A proline on a loop of the target, calcineurin regulatory subunit B from Hexamitinae, marks one side of a site otherwise built largely from helices. The binder is a nanobody, numbered sequentially along its chain rather than by an antibody scheme.

Target sequence: MGSKFSSVSFEQAISTLGPNNFTRQELKGLFDRFNQLSQGQQMLNKMKLLELPELQLNPLADRMIDMLVENSGMITFNSFVVALSPFSPTAPDEEKLSFVFKVYDKDNDGFINADELFGLLKQIVGYSINDVQLQMLVKGTITDADTDRDGKLNYEEFKASLQKCSDIRSKITVKF

Starting nanobody: EVQLVESGGGLVQAGGSLRLSCVASGITSLSFAMAWYRQPPGNERDWVATILFVTTYYADSVKGRFTVSRDNAKNTLYLQMNSLEPEDTATYYCWDILREIWGQGTLVTVSS

In silico complex, binder last:
Amino acid sequence: MGSKFSSVSFEQAISTLGPNNFTRQELKGLFDRFNQLSQGQQMLNKMKLLELPELQLNPLADRMIDMLVENSGMITFNSFVVALSPFSPTAPDEEKLSFVFKVYDKDNDGFINADELFGLLKQIVGYSINDVQLQMLVKGTITDADTDRDGKLNYEEFKASLQKCSDIRSKITVKF
Amino acid sequence: EVQLVESGGGLVQAGGSLRLSCVASGITSLSFAMAWYRQPPGNERDWVATILFVTTYYADSVKGRFTVSRDNAKNTLYLQMNSLEPEDTATYYCWDILREIWGQGTLVTVSS
Repeated sequence: MGSKFSSVSFEQAISTLGPNNFTRQELKGLFDRFNQLSQGQQMLNKMKLLELPELQLNPLADRMIDMLVENSGMITFNSFVVALSPFSPTAPDEEKLSFVFKVYDKDNDGFINADELFGLLKQIVGYSINDVQLQMLVKGTITDADTDRDGKLNYEEFKASLQKCSDIRSKITVKF
Repeated sequence: EVQLVESGGGLVQAGGSLRLSCVASGITSLSFAMAWYRQPPGNERDWVATILFVTTYYADSVKGRFTVSRDNAKNTLYLQMNSLEPEDTATYYCWDILREIWGQGTLVTVSS
């Protein structure tokens, strides 16, 4: 049994979120849903979060959840909202891309490798683009950016590669 | 134990500048989602700025005057405050959004 503060009020919970892509009503829905999943414990583990059908449809969900667990150990309400915000239909493209980059930059060194980018893009675009064309796009972006890092991409190179795939926004949007 | 320690506060004349620092200890890196809040004397805590990876957000009252940034190598979050006004007088707190931990605060006093 938690203390009486294990049932933190909605107003207290949202007072320190800062900017996000949800309306107040959407945040209330997320808050109620988080509390149902956590059974009032104010934290979730990975397995509980993967019970959300919306995340099961998101090809980045598993990696996103791992990043959150690595950062904070458990999934708090704040980390739950921060992780979901870029996937809102109203989230700006720049926010979506920067979040996806952070998901793949596990070393926090400002780079991701080209093989990971290829795999990510393939999951997002599926069979809309053939593998040869996709591989050439990734390799061309690295070559054009004149990187010295063994086929790794910085954020600007990553962004350029993904902006060439016009349906990325729809693939990383989730309705809540 | 993870701790956030703010520094750089003090007394400054209106129109002046200060740079606040927030150093994290007990962890290898800052969360990618960090924020600054402030609490004016006798008032509630107000949001000032957020940094989410590479994207920055600011309260309307500080836009164009304040800049949030971070140095991952030093595990440090910064708030550069320019063109300070007496209304900026407050205790400034850094906030780790993902871990949900507050720093201890650093007092900024702007005299007219």

That proline, P19, lies against the binder's W47, T50 and Y57. Each mutant is made from the best design so far, the incumbent, and compared with it. All structures and outcomes here come from computer prediction, with no laboratory measurement.

## Mutant 1: L52R

The binder's L52, in CDR2, only grazes the target's V82 and E95. With arginine there, predicted affinity increases. R52 forms a salt bridge with target E95, hydrogen-bonds to the P19 backbone and rests on V82. Its length and charge probably reach polar partners that leucine cannot use. This mutant becomes the incumbent.

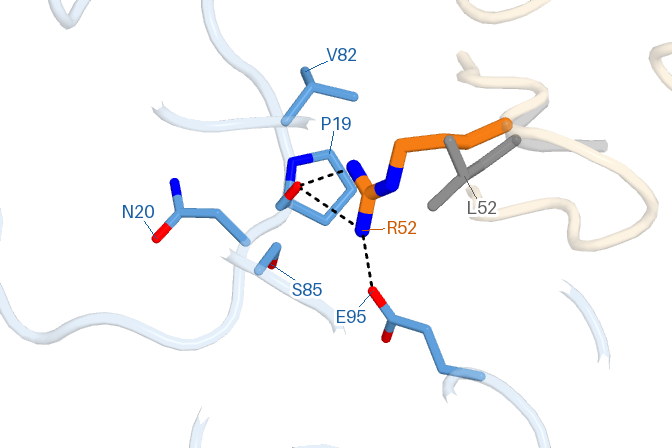
L52R beside target P19, V82 and E95, with the old side chain gray, the new one orange and target residues blue. The close-ups each come from a single predicted structure, whose polar contacts are dashed; the text follows the consensus of the predictions, so the two can differ.

## Mutant 2: Y57V/E100S

In CDR2, Y57 touches target P19 and hydrogen-bonds to E95; in CDR3, E100 hydrogen-bonds to target T76 and N78. Predicted affinity falls sharply, and no reliable complex emerges. Both replacements are shorter and may leave those partners out of reach.

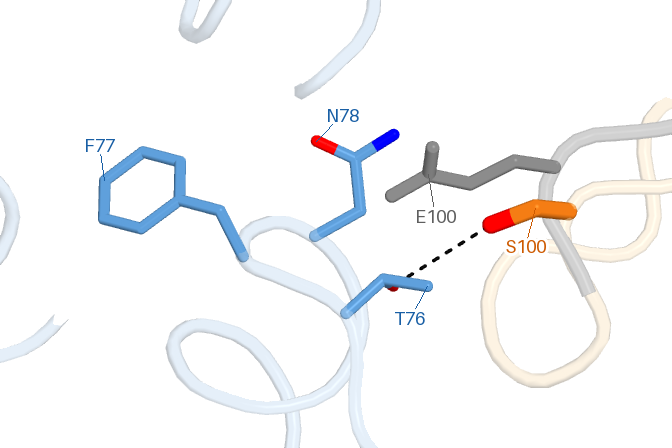
E100S near target T76, F77 and N78.

## Mutant 3: S31L/I97E/R99P

CDR1's S31 skims target N71. In CDR3, I97 binds target N78 through its backbone, and R99 contacts N71 and S72. The combination is predicted to impair binding severely. With no dependable pose the cause is uncertain, though proline could distort CDR3.

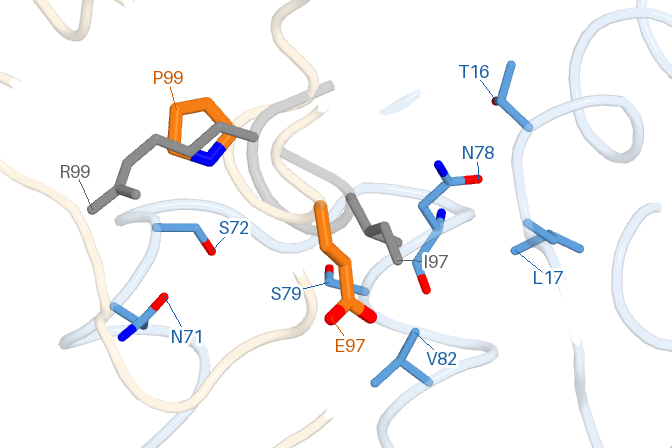
I97E/R99P laid onto the incumbent's pose, near target N71, S72 and N78.

## Mutant 4: S31Q/F32L/Y57L

Beside the lightly engaged S31, F32 lies against target M67, L68 and N71, while Y57 spans target P19 and E95. Predicted affinity decreases. Q31 finds no steady partner, and L32 touches M67 and K102. L57 keeps P19 but has no hydroxyl for E95, one plausible cost.

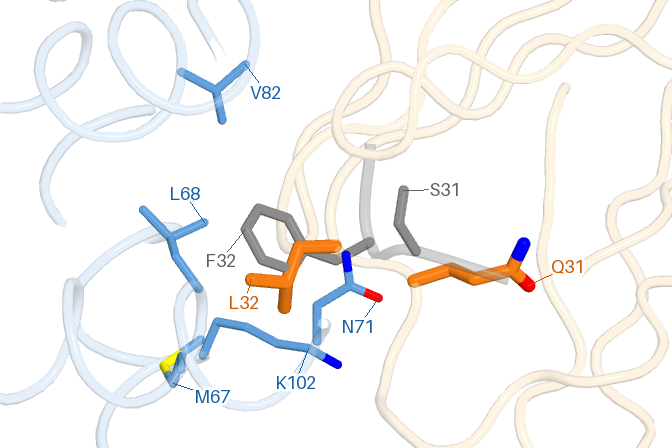
F32L/S31Q near target M67, L68, N71 and K102.

## Mutant 5: F32S/W95A/E100T

F32 covers target M67 and L68, CDR3's W95 rests on target T16 and bonds to its backbone, and E100 holds target T76 and N78. Predicted affinity falls. The pose shifts: S32 hardly reaches L68, A95 leaves T16, and T100 keeps only T76. Removing two aromatic rings probably sacrifices too much packing.

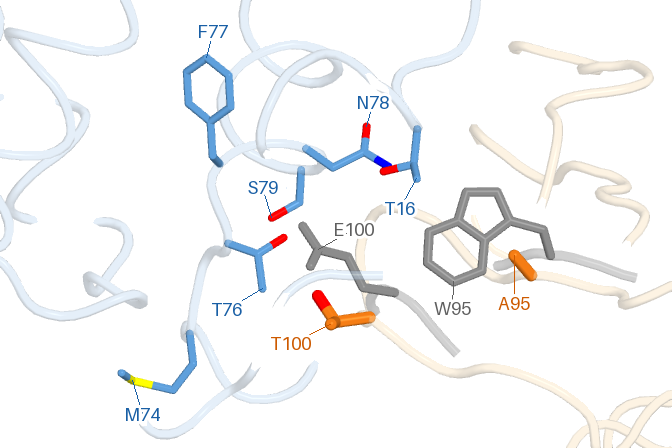
E100T/W95A near target T16, T76 and N78.

## Mutant 6: I97H/L98D

The binder's I97 sits on target N78, and its L98 on N71, S79 and V82. Predicted affinity decreases steeply, leaving no trustworthy pose. A carboxylate beside the nonpolar V82 may be costly, but the histidine could also be responsible.

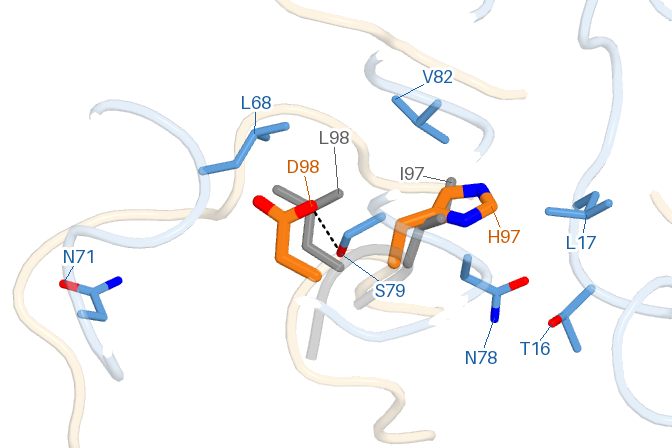
I97H/L98D near target N78, S79 and V82.

## Mutant 7: V54L/T55I

In CDR2, V54 touches target S98 and Y155, and T55 hydrogen-bonds to that serine. The pair is predicted to improve binding. L54 reaches target F101, K102 and Y155, while I55 lies along E94 and S98. Broader nonpolar packing against these helices apparently outweighs the lost hydrogen bond. Both mutations enter the incumbent.

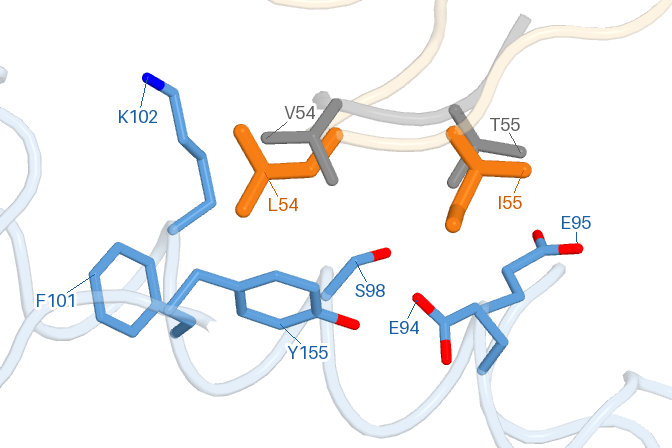
V54L/T55I near target E94, S98, F101, K102 and Y155.

## Mutant 8: L54D/I55M/L98Y

L54 meets target F101, K102 and Y155, and I55 meets target E94 and S98. The binder's L98 touches L68, N71, S79 and V82. Predicted affinity falls. D54 gains a salt bridge to K102 but abandons the aromatic rings, likely a poor trade. M55 lies on target E94 and E95, Y98 extends to M67 and A83, and the binder's W95 loses its bond to T16.

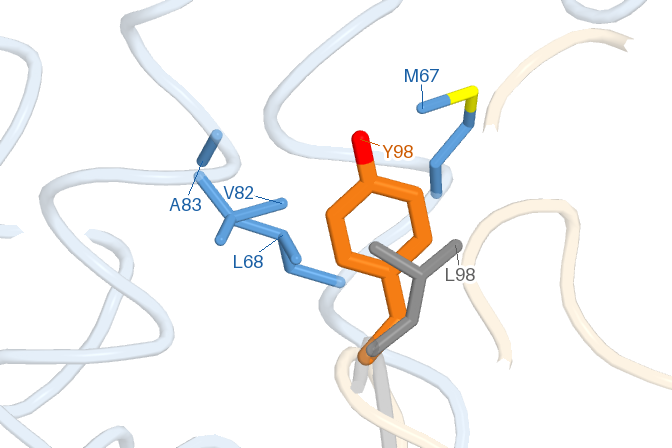
L98Y near target M67, L68, V82 and A83, with the old binder laid onto the new pose.

## Mutant 9: F53Y

CDR2's F53 nestles among target P86, S98, F99 and K102. With tyrosine, predicted affinity is essentially unchanged. The ring keeps its neighbors and the hydroxyl bonds to the target's V82 backbone, perhaps only repaying the cost of leaving water. The incumbent stays.

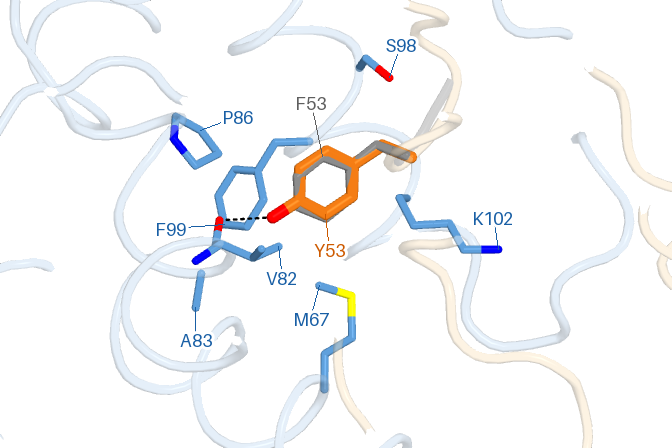
F53Y among target V82, P86, S98, F99 and K102.

## Mutant 10: S31T/F53Y/L98Q

S31 brushes target N71, F53 occupies its site by target P86 and F99, and the binder's L98 touches L68, N71, S79 and V82. Predicted affinity rises. T31 has no steady contact, and Y53 again bonds to the V82 backbone. Q98 stays on S79 and V82, its backbone bonding to T76. Since F53Y alone was neutral, the gain probably involves the other mutations, although the contacts do not clearly explain it. All three carry forward.

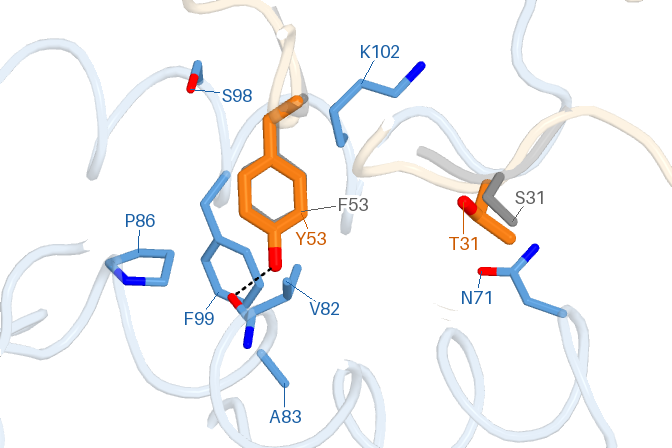
F53Y/S31T near target N71, V82, P86 and F99.

## Mutant 11: F32Y/T50R

F32 now touches target M67 and K102, and CDR2's T50 just reaches P19. Predicted affinity falls drastically, and the complex cannot be placed with confidence. Both replacements add bulk, so crowding is one possibility.

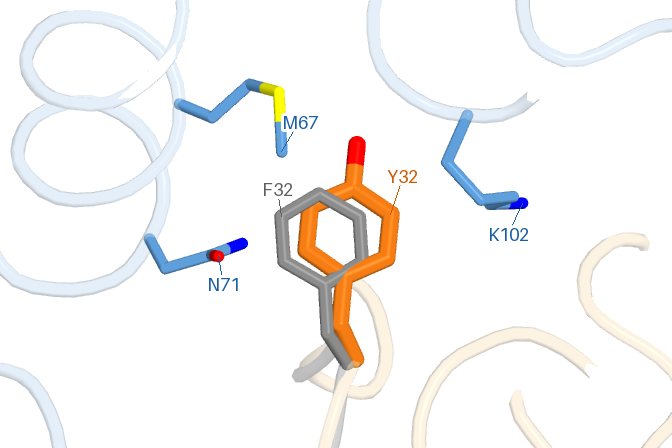
F32Y laid onto the incumbent's pose, near target M67, N71 and K102.

## Mutant 12: F32Y/R52L/E100D

F32 sits by target M67 and K102, R52 links target P19, V82 and E95, and E100 rests on T76 and N78. These mutations are predicted to impair binding greatly. In a shifted pose, Y32 adds target F99, D100 retains only T76, and Y53 loses its V82 bond. L52 cannot form the salt bridge, a likely contributor given mutant 1.

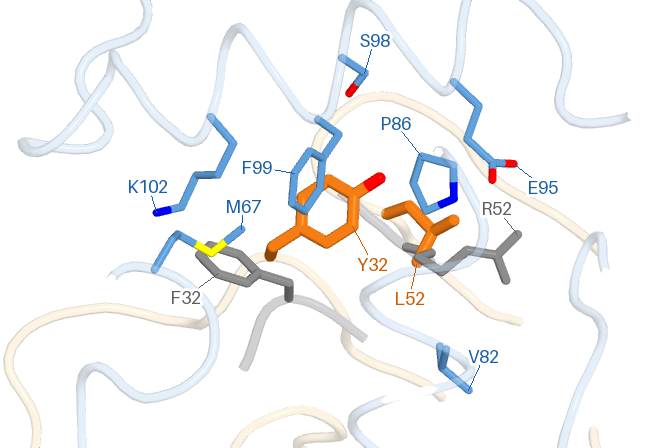
F32Y/R52L near target M67, V82, E95 and K102.

## Mutant 13: S29Q/F32E/E100V

CDR1's S29 has no steady partner, F32 contacts target M67 and K102, and E100 contacts T76 and N78. Predicted affinity increases. Q29 hydrogen-bonds to target N108, and E32 forms a salt bridge with K102 while lying on M67 and L68. V100 keeps glutamate's neighbors, and the binder's R99 pairs with target E70. The new polar links plausibly help, though none is tested alone. This mutant takes over as incumbent.

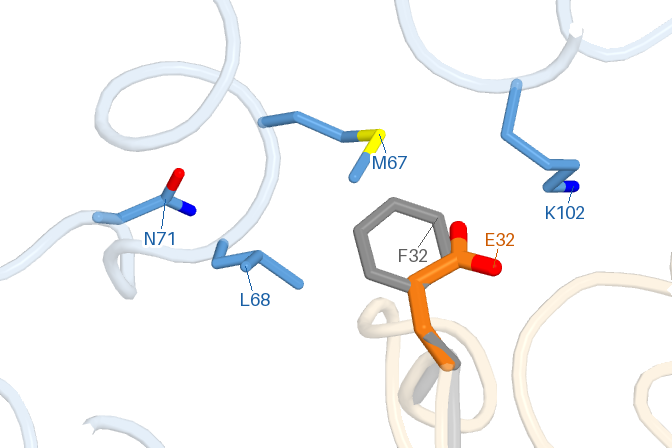
F32E near target M67, L68 and K102.

## Mutant 14: A33I/L54H

CDR1's A33 touches target V82, and L54 lies against target S98, F101, K102 and Y155. Predicted affinity decreases dramatically, with no credible pose. Isoleucine may be too large for alanine's place, or histidine too polar for leucine's.

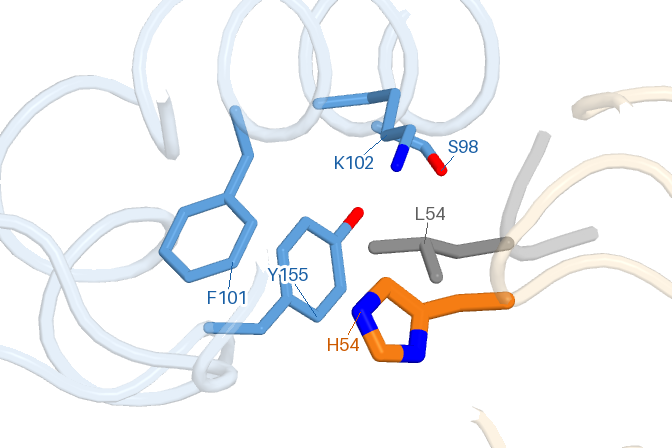
L54H near target S98, F101, K102 and Y155.

## Mutant 15: T31K

The binder's T31 makes only glancing contact with target E70. With lysine, predicted affinity holds about level. K31 forms a salt bridge with E70 and bonds to the backbone of target L68 and V69. Such links may gain little if water competes for them, and the incumbent keeps threonine.

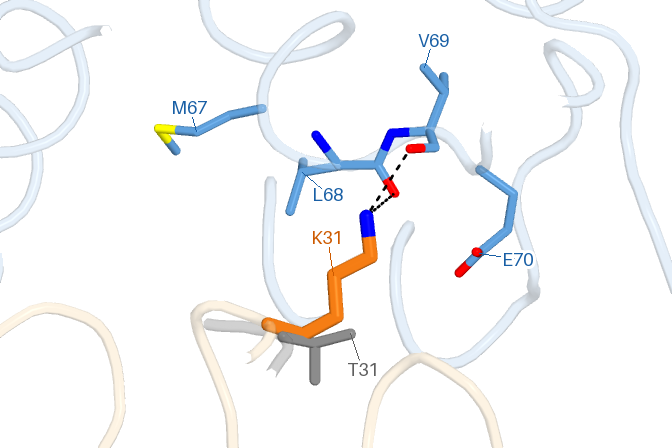
T31K near target L68, V69 and E70.

## Mutant 16: Y53F/L54F/V100G

Y53 bonds to the target's V82 backbone, L54 contacts target F101 and Y155, and V100 covers T76 and N78. The set is predicted to impair binding. F53 loses that bond and its P86 contact, F54 gains no new neighbors, and G100 scarcely reaches N78. Thinner packing may be the cause, but the effects cannot be separated.

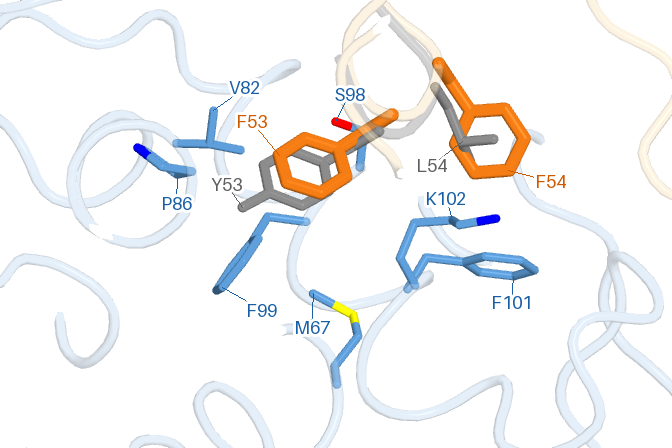
Y53F/L54F near target V82, P86, F99 and F101.

## Mutant 17: R52Y/L54F

R52 bonds to target P19 and E95, while L54 rests by target F101 and Y155. Predicted affinity falls a long way. Y52 bonds to the V82 backbone and touches P86, both of which Y53 gives up, and F54 keeps leucine's neighbors. Losing the salt bridge and displacing Y53 probably both contribute.

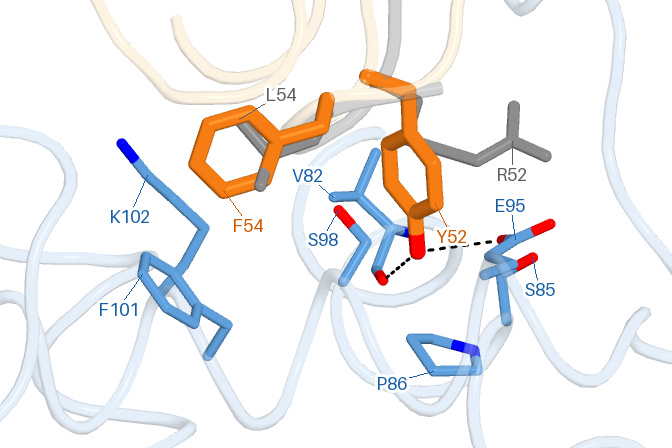
R52Y/L54F near target V82, P86, E95 and F101.

## What this target wants

The best design is mutant 13, carrying S29Q/S31T/F32E/L52R/F53Y/V54L/T55I/L98Q/E100V. Its predicted affinity is far above that of the start, and its interface is modelled with confidence.

Final nanobody: EVQLVESGGGLVQAGGSLRLSCVASGITQLTEAMAWYRQPPGNERDWVATIRYLITYYADSVKGRFTVSRDNAKNTLYLQMNSLEPEDTATYYCWDIQRVIWGQGTLVTVSS

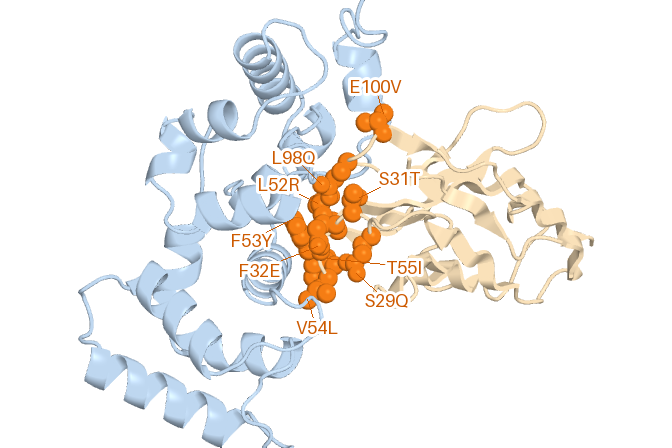
The final complex, with the target pale blue, the binder pale orange and side chains that differ from the start as orange spheres.

The predictions favor an interface centered on CDR2. The clearest preference is arginine at binder position 52, reaching target E95 and the P19 backbone. Next to it they favor an aromatic ring at 53 against target P86 and F99, leucine at 54 against F101 and Y155, and isoleucine at 55. Y57 and W95 are worth keeping for their packing and hydrogen bonds around the target's T16–P19 loop.

On less direct evidence from combined mutations, CDR1 suits glutamine at 29 facing target N108, glutamate at 32 facing K102, and a small residue at 33. CDR3 suits uncharged I97, Q98 and V100 along target T76, N78, S79 and V82.

The predictions disfavor replacing R52, and lean against tyrosine at 32, extra bulk at 33 or 50, polar or aromatic residues at 54, and acids at 97 or 98. An added hydrogen bond or salt bridge is not always enough: F53Y and T31K each supply one on their own, with no clear gain in predicted affinity.